# Editing a minibinder against RecX

The target is regulatory protein RecX from Candidatus Glomeribacter gigasporarum.

Target sequence: MSDARFAEHLVAQRAARFGVRKIIAELKQHAVDEAQLAVLSAQLRESELARARAVWQKKYGSAPKTPAERARQMRFLAMRGFEADTLHPLFKNNL

Starting binder sequence: MEEIVELFKKMSPKEKGEFLENFKKLNELGAKIIRLFMPKEEAEEKLKESKKNAEELIKALKKVS

Predicted structure:
């Protein structure tokens, strides 16, 4: 089984629930080629804001009302592997 | 992009061919994900940008093949 086919399968199964950091970390555990990881990372970043918003919508569905609630929501998404470069704009302007 | 070019330079001719074929497949996967998660107008703009970047990368890779 080629590394690209395995990576395609895993990404398809993970993209709706996890951010780029977690998906790439999982692929590294399966010895996916470094050049393919770089391509996948760039590709996943193209959709990461939209994917993070979808995960947020399912989990919370309403904007945080307090700074503490916002921090908690951001930590949850960070734990799912979404990058700070995604989460800061998401919670600033894009919920 | 420079990271991908540097890694590509170190590949054998067989590995370079396999990488270019796999790159096309991975780029198509990225496009499918964009369409799945973005509203139509946002997706179209992102896909145009992504296609341009992919074409630029392929040109750079062929120059060092």
């Amino acid at each position: 089984m080629s590394d690209a086919r395995f990576a395609e399968h895993l990404v398809a199964q993970r993209a709706a629930r996890f951010g780029v950091r977690k998906i790439i970390a999982e692929l590294k555990q399966h010895a996916v080629d470094e050049a393919q990881l770089a391509v996948l990372s760039a590709q996943l970043r193209e959709s990461e804001l939209a994917r993070a918003r979808a995960v947020w919508q399912k989990k919370y569905g309403s904007a945080p009302k307090t700074p503490a609630e916002r921090a908690r929501q951001m930590r949850f998404l960070a734990m799912r592997g979404f990058e700070a470069d995604t989460l800061h704009p998401l919670f600033k302007n894009n919920l | 992009m420079e990271e991908i070019v540097e890694l590509f330079k170190k590949m054998s001719p067989k590995e370079k061919g396999e990488f270019l074929e796999n790159f096309k497949k991975l780029n198509e996967l990225g496009a499918k994900i964009i369409r799945l998660f973005m509203p139509k107008e946002e997706a179209e703009e992102k896909l145009k940008e992504s296609k341009k970047n992919a074409e630029e990368l392929i040109k750079a890779l062929k120059k060092v093949s």

Nothing here has been measured: every structure and every effect on binding is a model's prediction.

## L7Q and G30A

Binder L7, in helix 1, rests against target E34 and A35, while G30 in helix 2 only grazes target Q43. The predicted outcome of L7Q with G30A is a large loss of affinity.

The variant has no reliable placement on the target. Polar glutamine may be a poor substitute for leucine's greasy surface, or alanine's methyl group may crowd the interface. The starting design remains the baseline, the design that new edits are made on and compared with.

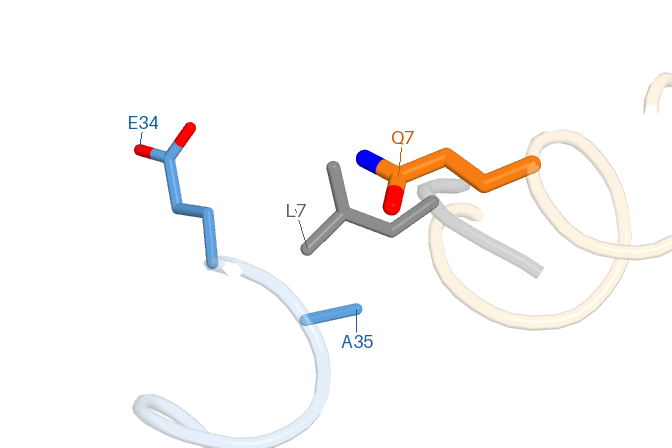
L7Q near target E34 and A35, with the old side chain in gray, the new one in orange and target residues in blue. Dashes in these pictures mark polar contacts in a single prediction; some don't hold up in repeat predictions, and the text doesn't count them.

## E3W and F19W

Binder E3, in helix 1, sits near the similarly negative target E34, and F19 in helix 2 covers target A35 and V39. Here both become tryptophan, and modelled binding is diminished.

W3 touches target A35. W19 meets target A35 and Q36, hydrogen bonding to D33 and the backbone of Q36, but leaves V39. Nearby contacts shift too: binder I4 trades target A38 and V39 for A35, and binder L7 loses target E34. The bulky rings seem to disturb more packing than the hydrogen bonds repay. Neither edit is kept.

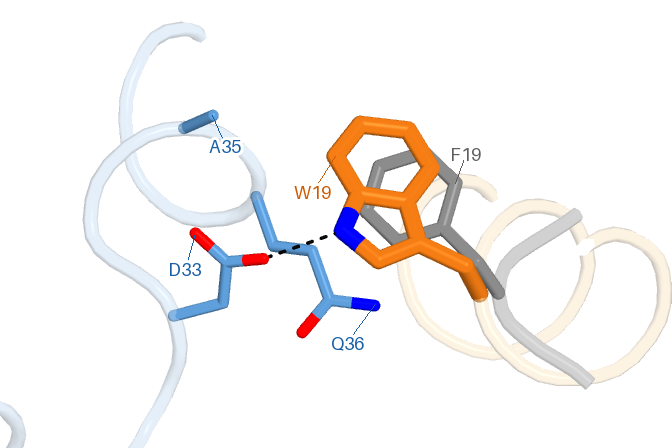
F19W with target D33, A35 and Q36, the old binder overlaid on the new pose.

## F23D and M38F

Binder F23, in helix 2, leans on target V39, and M38 in the following loop contacts target S47 and A50. Relative to the baseline, F23D with M38F makes a far poorer predicted binder.

No dependable complex emerges. Putting a charged aspartate against a nonpolar valine is a plausible cause, although a rigid ring in the loop could also fit badly. The baseline stands.

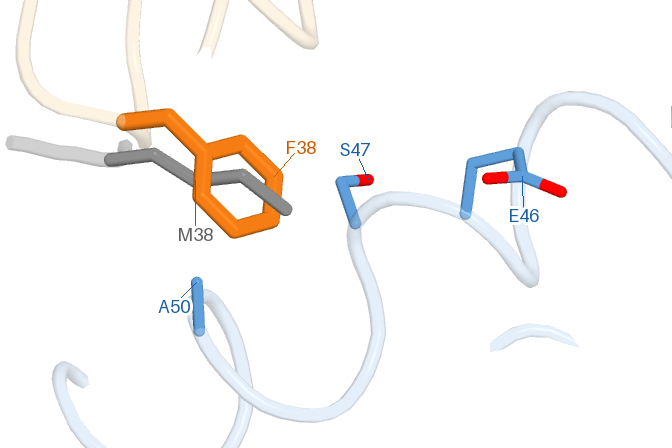
M38F beside target E46, S47 and A50.

## F8L and F37N

Binder F8, in helix 1, has no consistent target contact, whereas F37, at the end of helix 2, lies against target A16 and R51. F8L with F37N versus the baseline: predicted to be much worse.

L8 likewise makes no steady contact. N37 keeps target R51 but loses A16, and binder K46 comes away from target E46. A small amide probably cannot replace the ring's broad nonpolar face, though F8L might also unsettle the binder's own fold. Both edits are dropped.

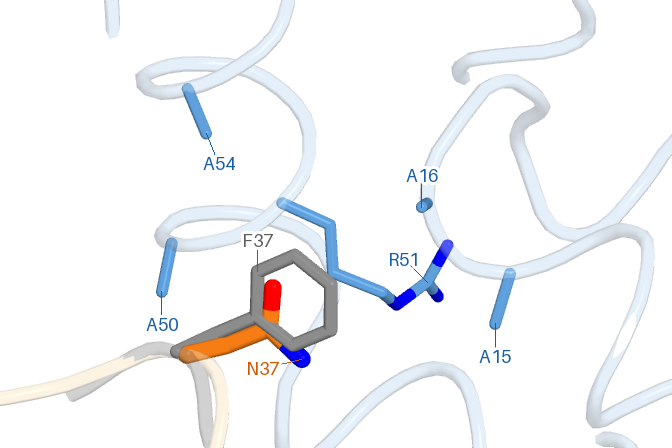
F37N among target A15, A16, A50, R51 and A54.

## L26H and F37R

In helix 2, binder L26 nestles among target Q36, V39 and L40, and F37 meets target A16 and R51. One would expect the variant with L26H and F37R to bind far more weakly than the baseline.

Its position on the target is uncertain. Histidine brings polarity to a largely hydrophobic patch, and arginine puts a positive charge near target R51. Either could be responsible, and neither is retained.

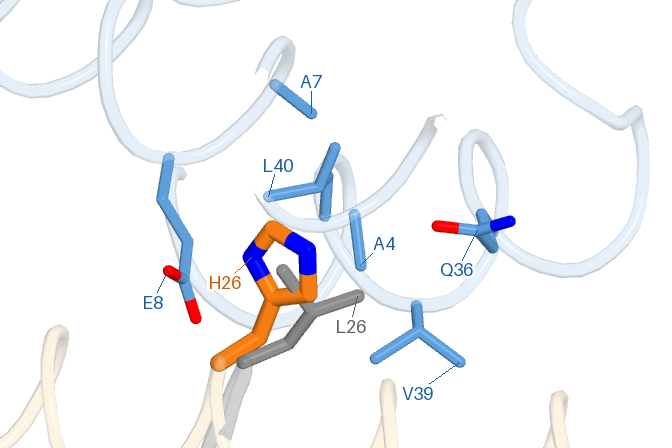
L26H near target Q36, V39 and L40, with the variant overlaid on the earlier design's pose.

## M38G and N53R

Binder loop residue M38 contacts target S47 and A50, while N53 in helix 3 just brushes target E46. If M38G and N53R are built in, the target is predicted to find the binder a tighter partner.

G38 has only a faint contact with target A50, but binder R53 forms a salt bridge with target E46. Elsewhere, binder I33 picks up target A15, binder E42 forms a salt bridge with the target's own R53, and binder K46 loses target E46. The new charge pairs may drive the gain, and glycine may let the loop settle differently. This variant becomes the baseline.

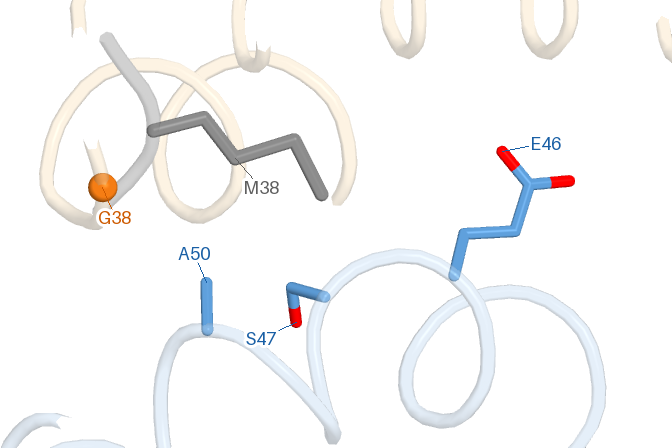
M38G beside target E46, S47 and A50.

## F23Y and R53Q

Binder F23 touches target V39, and binder R53 pairs with target E46. For F23Y with R53Q, the predicted outcome is a loss of affinity.

Y23 still rests on target V39, but Q53 hardly reaches target E46. Losing the salt bridge is the simplest explanation, though tyrosine's hydroxyl may carry its own cost. The baseline keeps F23 and R53.

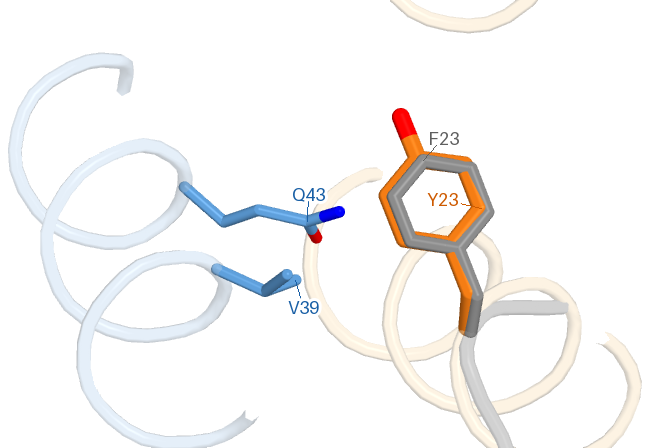
F23Y next to target V39 and Q43.

## L29T and I33V

Along helix 2, binder L29 contacts target E8 and V11, and I33 contacts target A15. Here L29T and I33V are examined together, and computed binding is sharply diminished.

Both new residues keep the same partners, so the contacts alone do not explain the drop. Shorter side chains may fill the space less snugly, and threonine favors a helix less than leucine does. The edits are discarded.

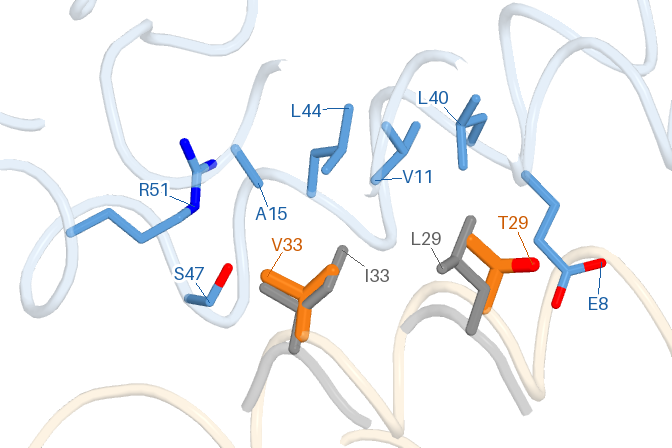
I33V and L29T with nearby target residues, including E8, V11 and A15.

## L26D and F37N

Binder L26 sits against target Q36, V39 and L40, and in this baseline F37 spans target A16, A50 and R51. By comparison, L26D with F37N is predicted to make a much poorer binder.

The model cannot place it with confidence. Both edits replace hydrophobic side chains with polar ones, and burying aspartate's charge is likely to be especially costly. The baseline is unchanged.

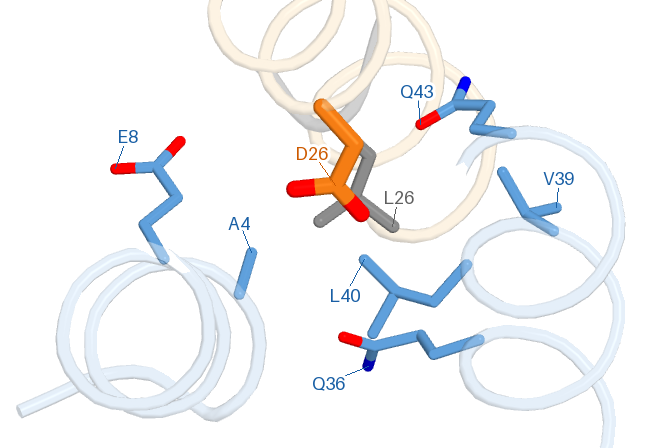
L26D near target Q36, V39, L40 and Q43, with the variant superposed on the earlier design's pose.

## F19I and G30R

In helix 2, binder F19 covers target A35 and V39, while G30 lightly touches target Q43. F19I with G30R versus the baseline: far worse in the prediction.

There is no trustworthy bound structure to inspect. Isoleucine may not reach as far as the ring, and arginine may not fit where glycine sat. Crowding would also agree with the earlier G30A variant, but neither isolates position 30. Both edits are left behind.

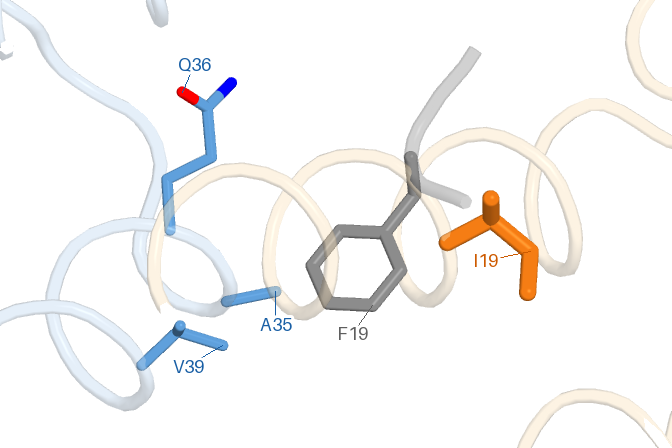
F19I with target A35, Q36 and V39, the variant placed on the earlier design's pose.

## I33A and F37N

Binder I33 meets target A15, and F37, a helical turn away, meets target A16, A50 and R51. With I33A and F37N, one would expect much weaker binding than the baseline's.

No well-defined complex is found. Shrinking both side chains probably removes much of the nonpolar surface at this end of helix 2. Neither edit carries forward.

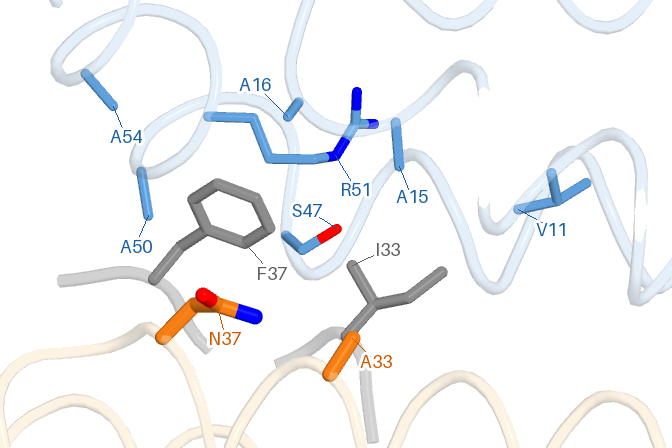
F37N and I33A near target A15, A16, A50 and R51, with the variant overlaid on the earlier design's pose.

## N22L and F37E

Binder N22, in helix 2, lies against target A4, and F37 against target A16, A50 and R51. If N22L and F37E are introduced, the target is expected to find the binder a far looser partner.

The binding arrangement is unresolved. Glutamate could in principle pair with target R51, but the result resembles those of the other polar replacements for F37, suggesting that this site needs nonpolar bulk. N22L cannot be judged separately. The baseline holds.

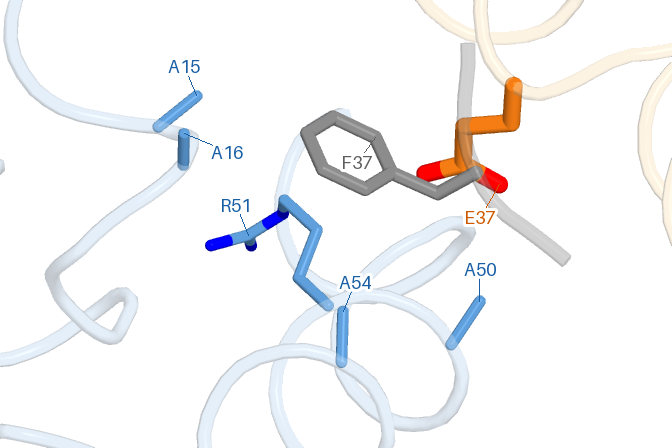
F37E among target A16, A50, R51 and A54, with the variant superposed on the earlier design's pose.

## L26V and S50K

Binder L26 contacts target Q36, V39 and L40, while S50 in helix 3 scarcely reaches target E46. The predicted outcome of L26V with S50K is a gain of affinity.

V26 keeps target V39 and L40, exchanging Q36 for E8 and Q43. K50 lies along target E46, forms a salt bridge with it and hydrogen bonds to target Q43. Lysine's reach and charge plausibly help while valine preserves hydrophobic contact, though their contributions are not separated. Both edits enter the baseline.

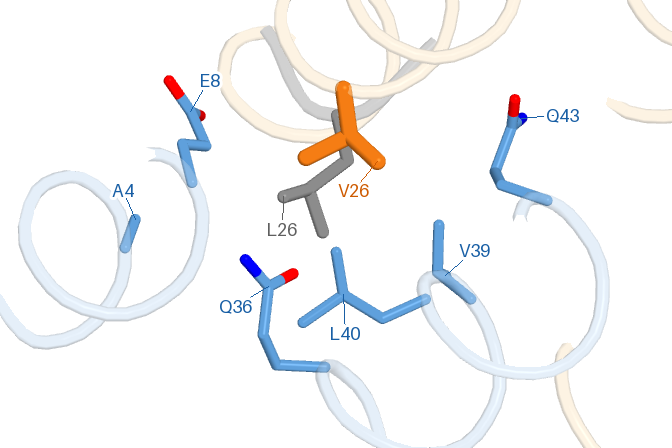
L26V with target E8, Q36, V39, L40 and Q43.

## E3D and F23V

Binder E3 now touches target A38 while remaining near target E34, and F23 rests on target V39. Here E3D and F23V are examined, and predicted binding is greatly diminished.

The variant finds no convincing position. Valine is hydrophobic but may be too short to fill the ring's place. Aspartate, meanwhile, retains the negative charge and suits a helix less well than glutamate. Neither is adopted.

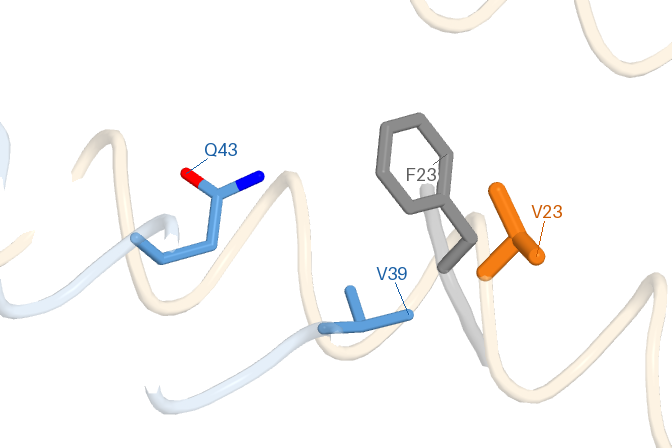
F23V next to target V39 and Q43.

## V26L and G38E

Binder V26 contacts target E8, V39, L40 and Q43, and loop residue G38 skims target A50. Relative to the baseline, V26L with G38E makes a better predicted binder.

The restored leucine returns to target Q36, V39 and L40. E38 settles against target A50, and binder K46 gains a hydrogen bond to the backbone of target E46. Fuller contact around the loop may explain the gain, but leucine could contribute as well. This variant is the new baseline.

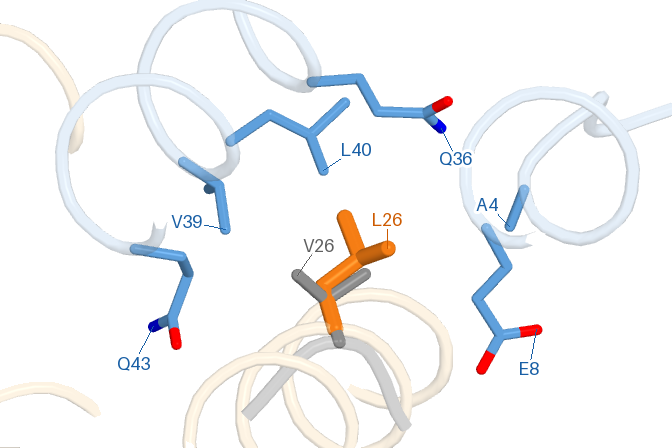
V26L with target E8, Q36, V39, L40 and Q43.

## K46N and K50Y

In helix 3, binder K46 hydrogen bonds to the backbone of target E46, while K50 engages target Q43 and E46. K46N with K50Y versus the baseline: computed to be much worse.

The modelled complex is too uncertain to show new contacts. The edits remove positive charge beside an acidic residue, and probably the lysines' hydrogen bonds with it. Both lysines stay.

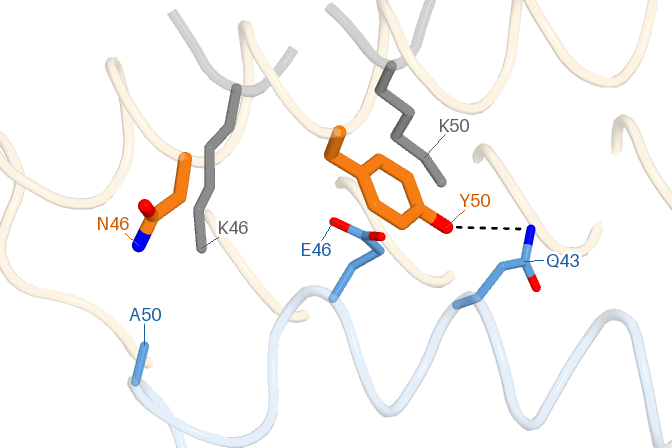
K50Y and K46N near target Q43, E46 and A50.

## E3R and L7F

In helix 1, binder E3 lies near the negative charge of target E34, and L7 contacts target E34 and A35. One would expect the variant with E3R and L7F to bind about as tightly as the baseline.

R3 makes only glancing contact with target E34, and F7 keeps leucine's partners. The original repulsion may matter little and position 7 may accept either hydrophobic residue, although opposing effects could also cancel. The baseline is retained.

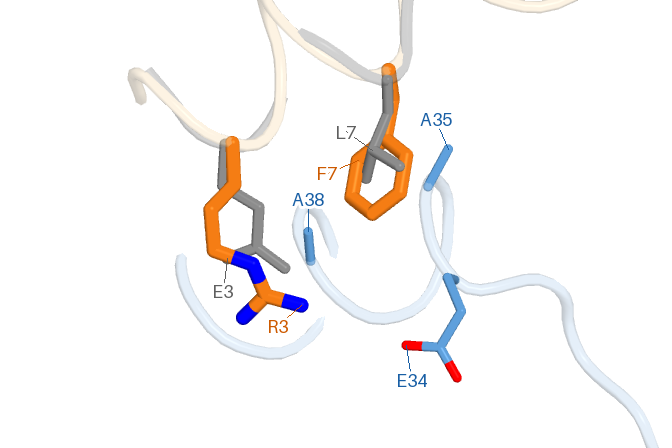
L7F and E3R beside target E34, A35 and A38.

## The final design: M38E, S50K and N53R

The best design is the baseline reached with V26L and G38E. It differs from the start by M38E, S50K and N53R, has a confidently modelled interface, and is predicted to bind far better.

Final binder sequence: MEEIVELFKKMSPKEKGEFLENFKKLNELGAKIIRLFEPKEEAEEKLKEKKKRAEELIKALKKVS

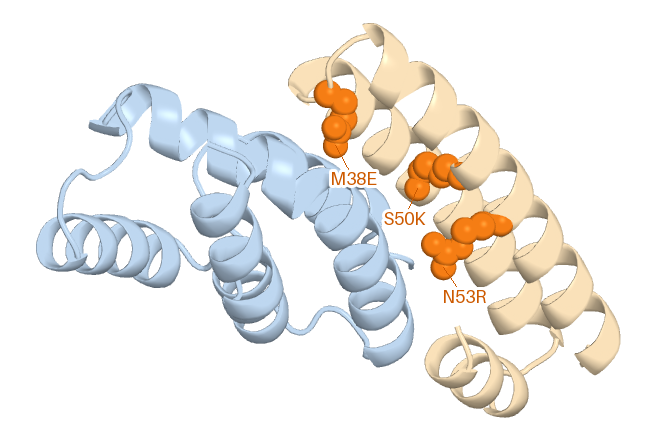
The whole final complex, with the target in pale blue, the binder in pale orange and side chains that differ from the start as orange spheres.

## What RecX wants from a binder

The predictions favor a substantial hydrophobic face along binder helix 2. F19, F23 and L26 gather around target V39, L29 meets target E8 and V11, and I33 ends up against target R51. Binder F37 covers target A16, A50, R51 and A54. Position 26 appears in improved variants as either leucine or valine. From helix 1, I4 and L7 extend the nonpolar face, while binder N22 touches target A4 and N27 hydrogen bonds to target Q43.

They also favor long, positive side chains on helix 3 near target E46. Binder K46 and K50 hold that region in the final complex. Binder R53 forms a salt bridge there when introduced, although it is not among the final contacts. Loop position 38 looks more permissive, with both glycine and glutamate appearing in improved variants.

The predictions disfavor variants that put charged or strongly polar residues at binder positions 7, 23, 26 or 37, shrink the hydrophobic side chains at 19, 23, 29 or 33, enlarge G30, place tryptophans at 3 and 19, or strip positive charge from helix 3. Because the edits come in pairs, these preferences are inferences, and the most often repeated is to keep F37.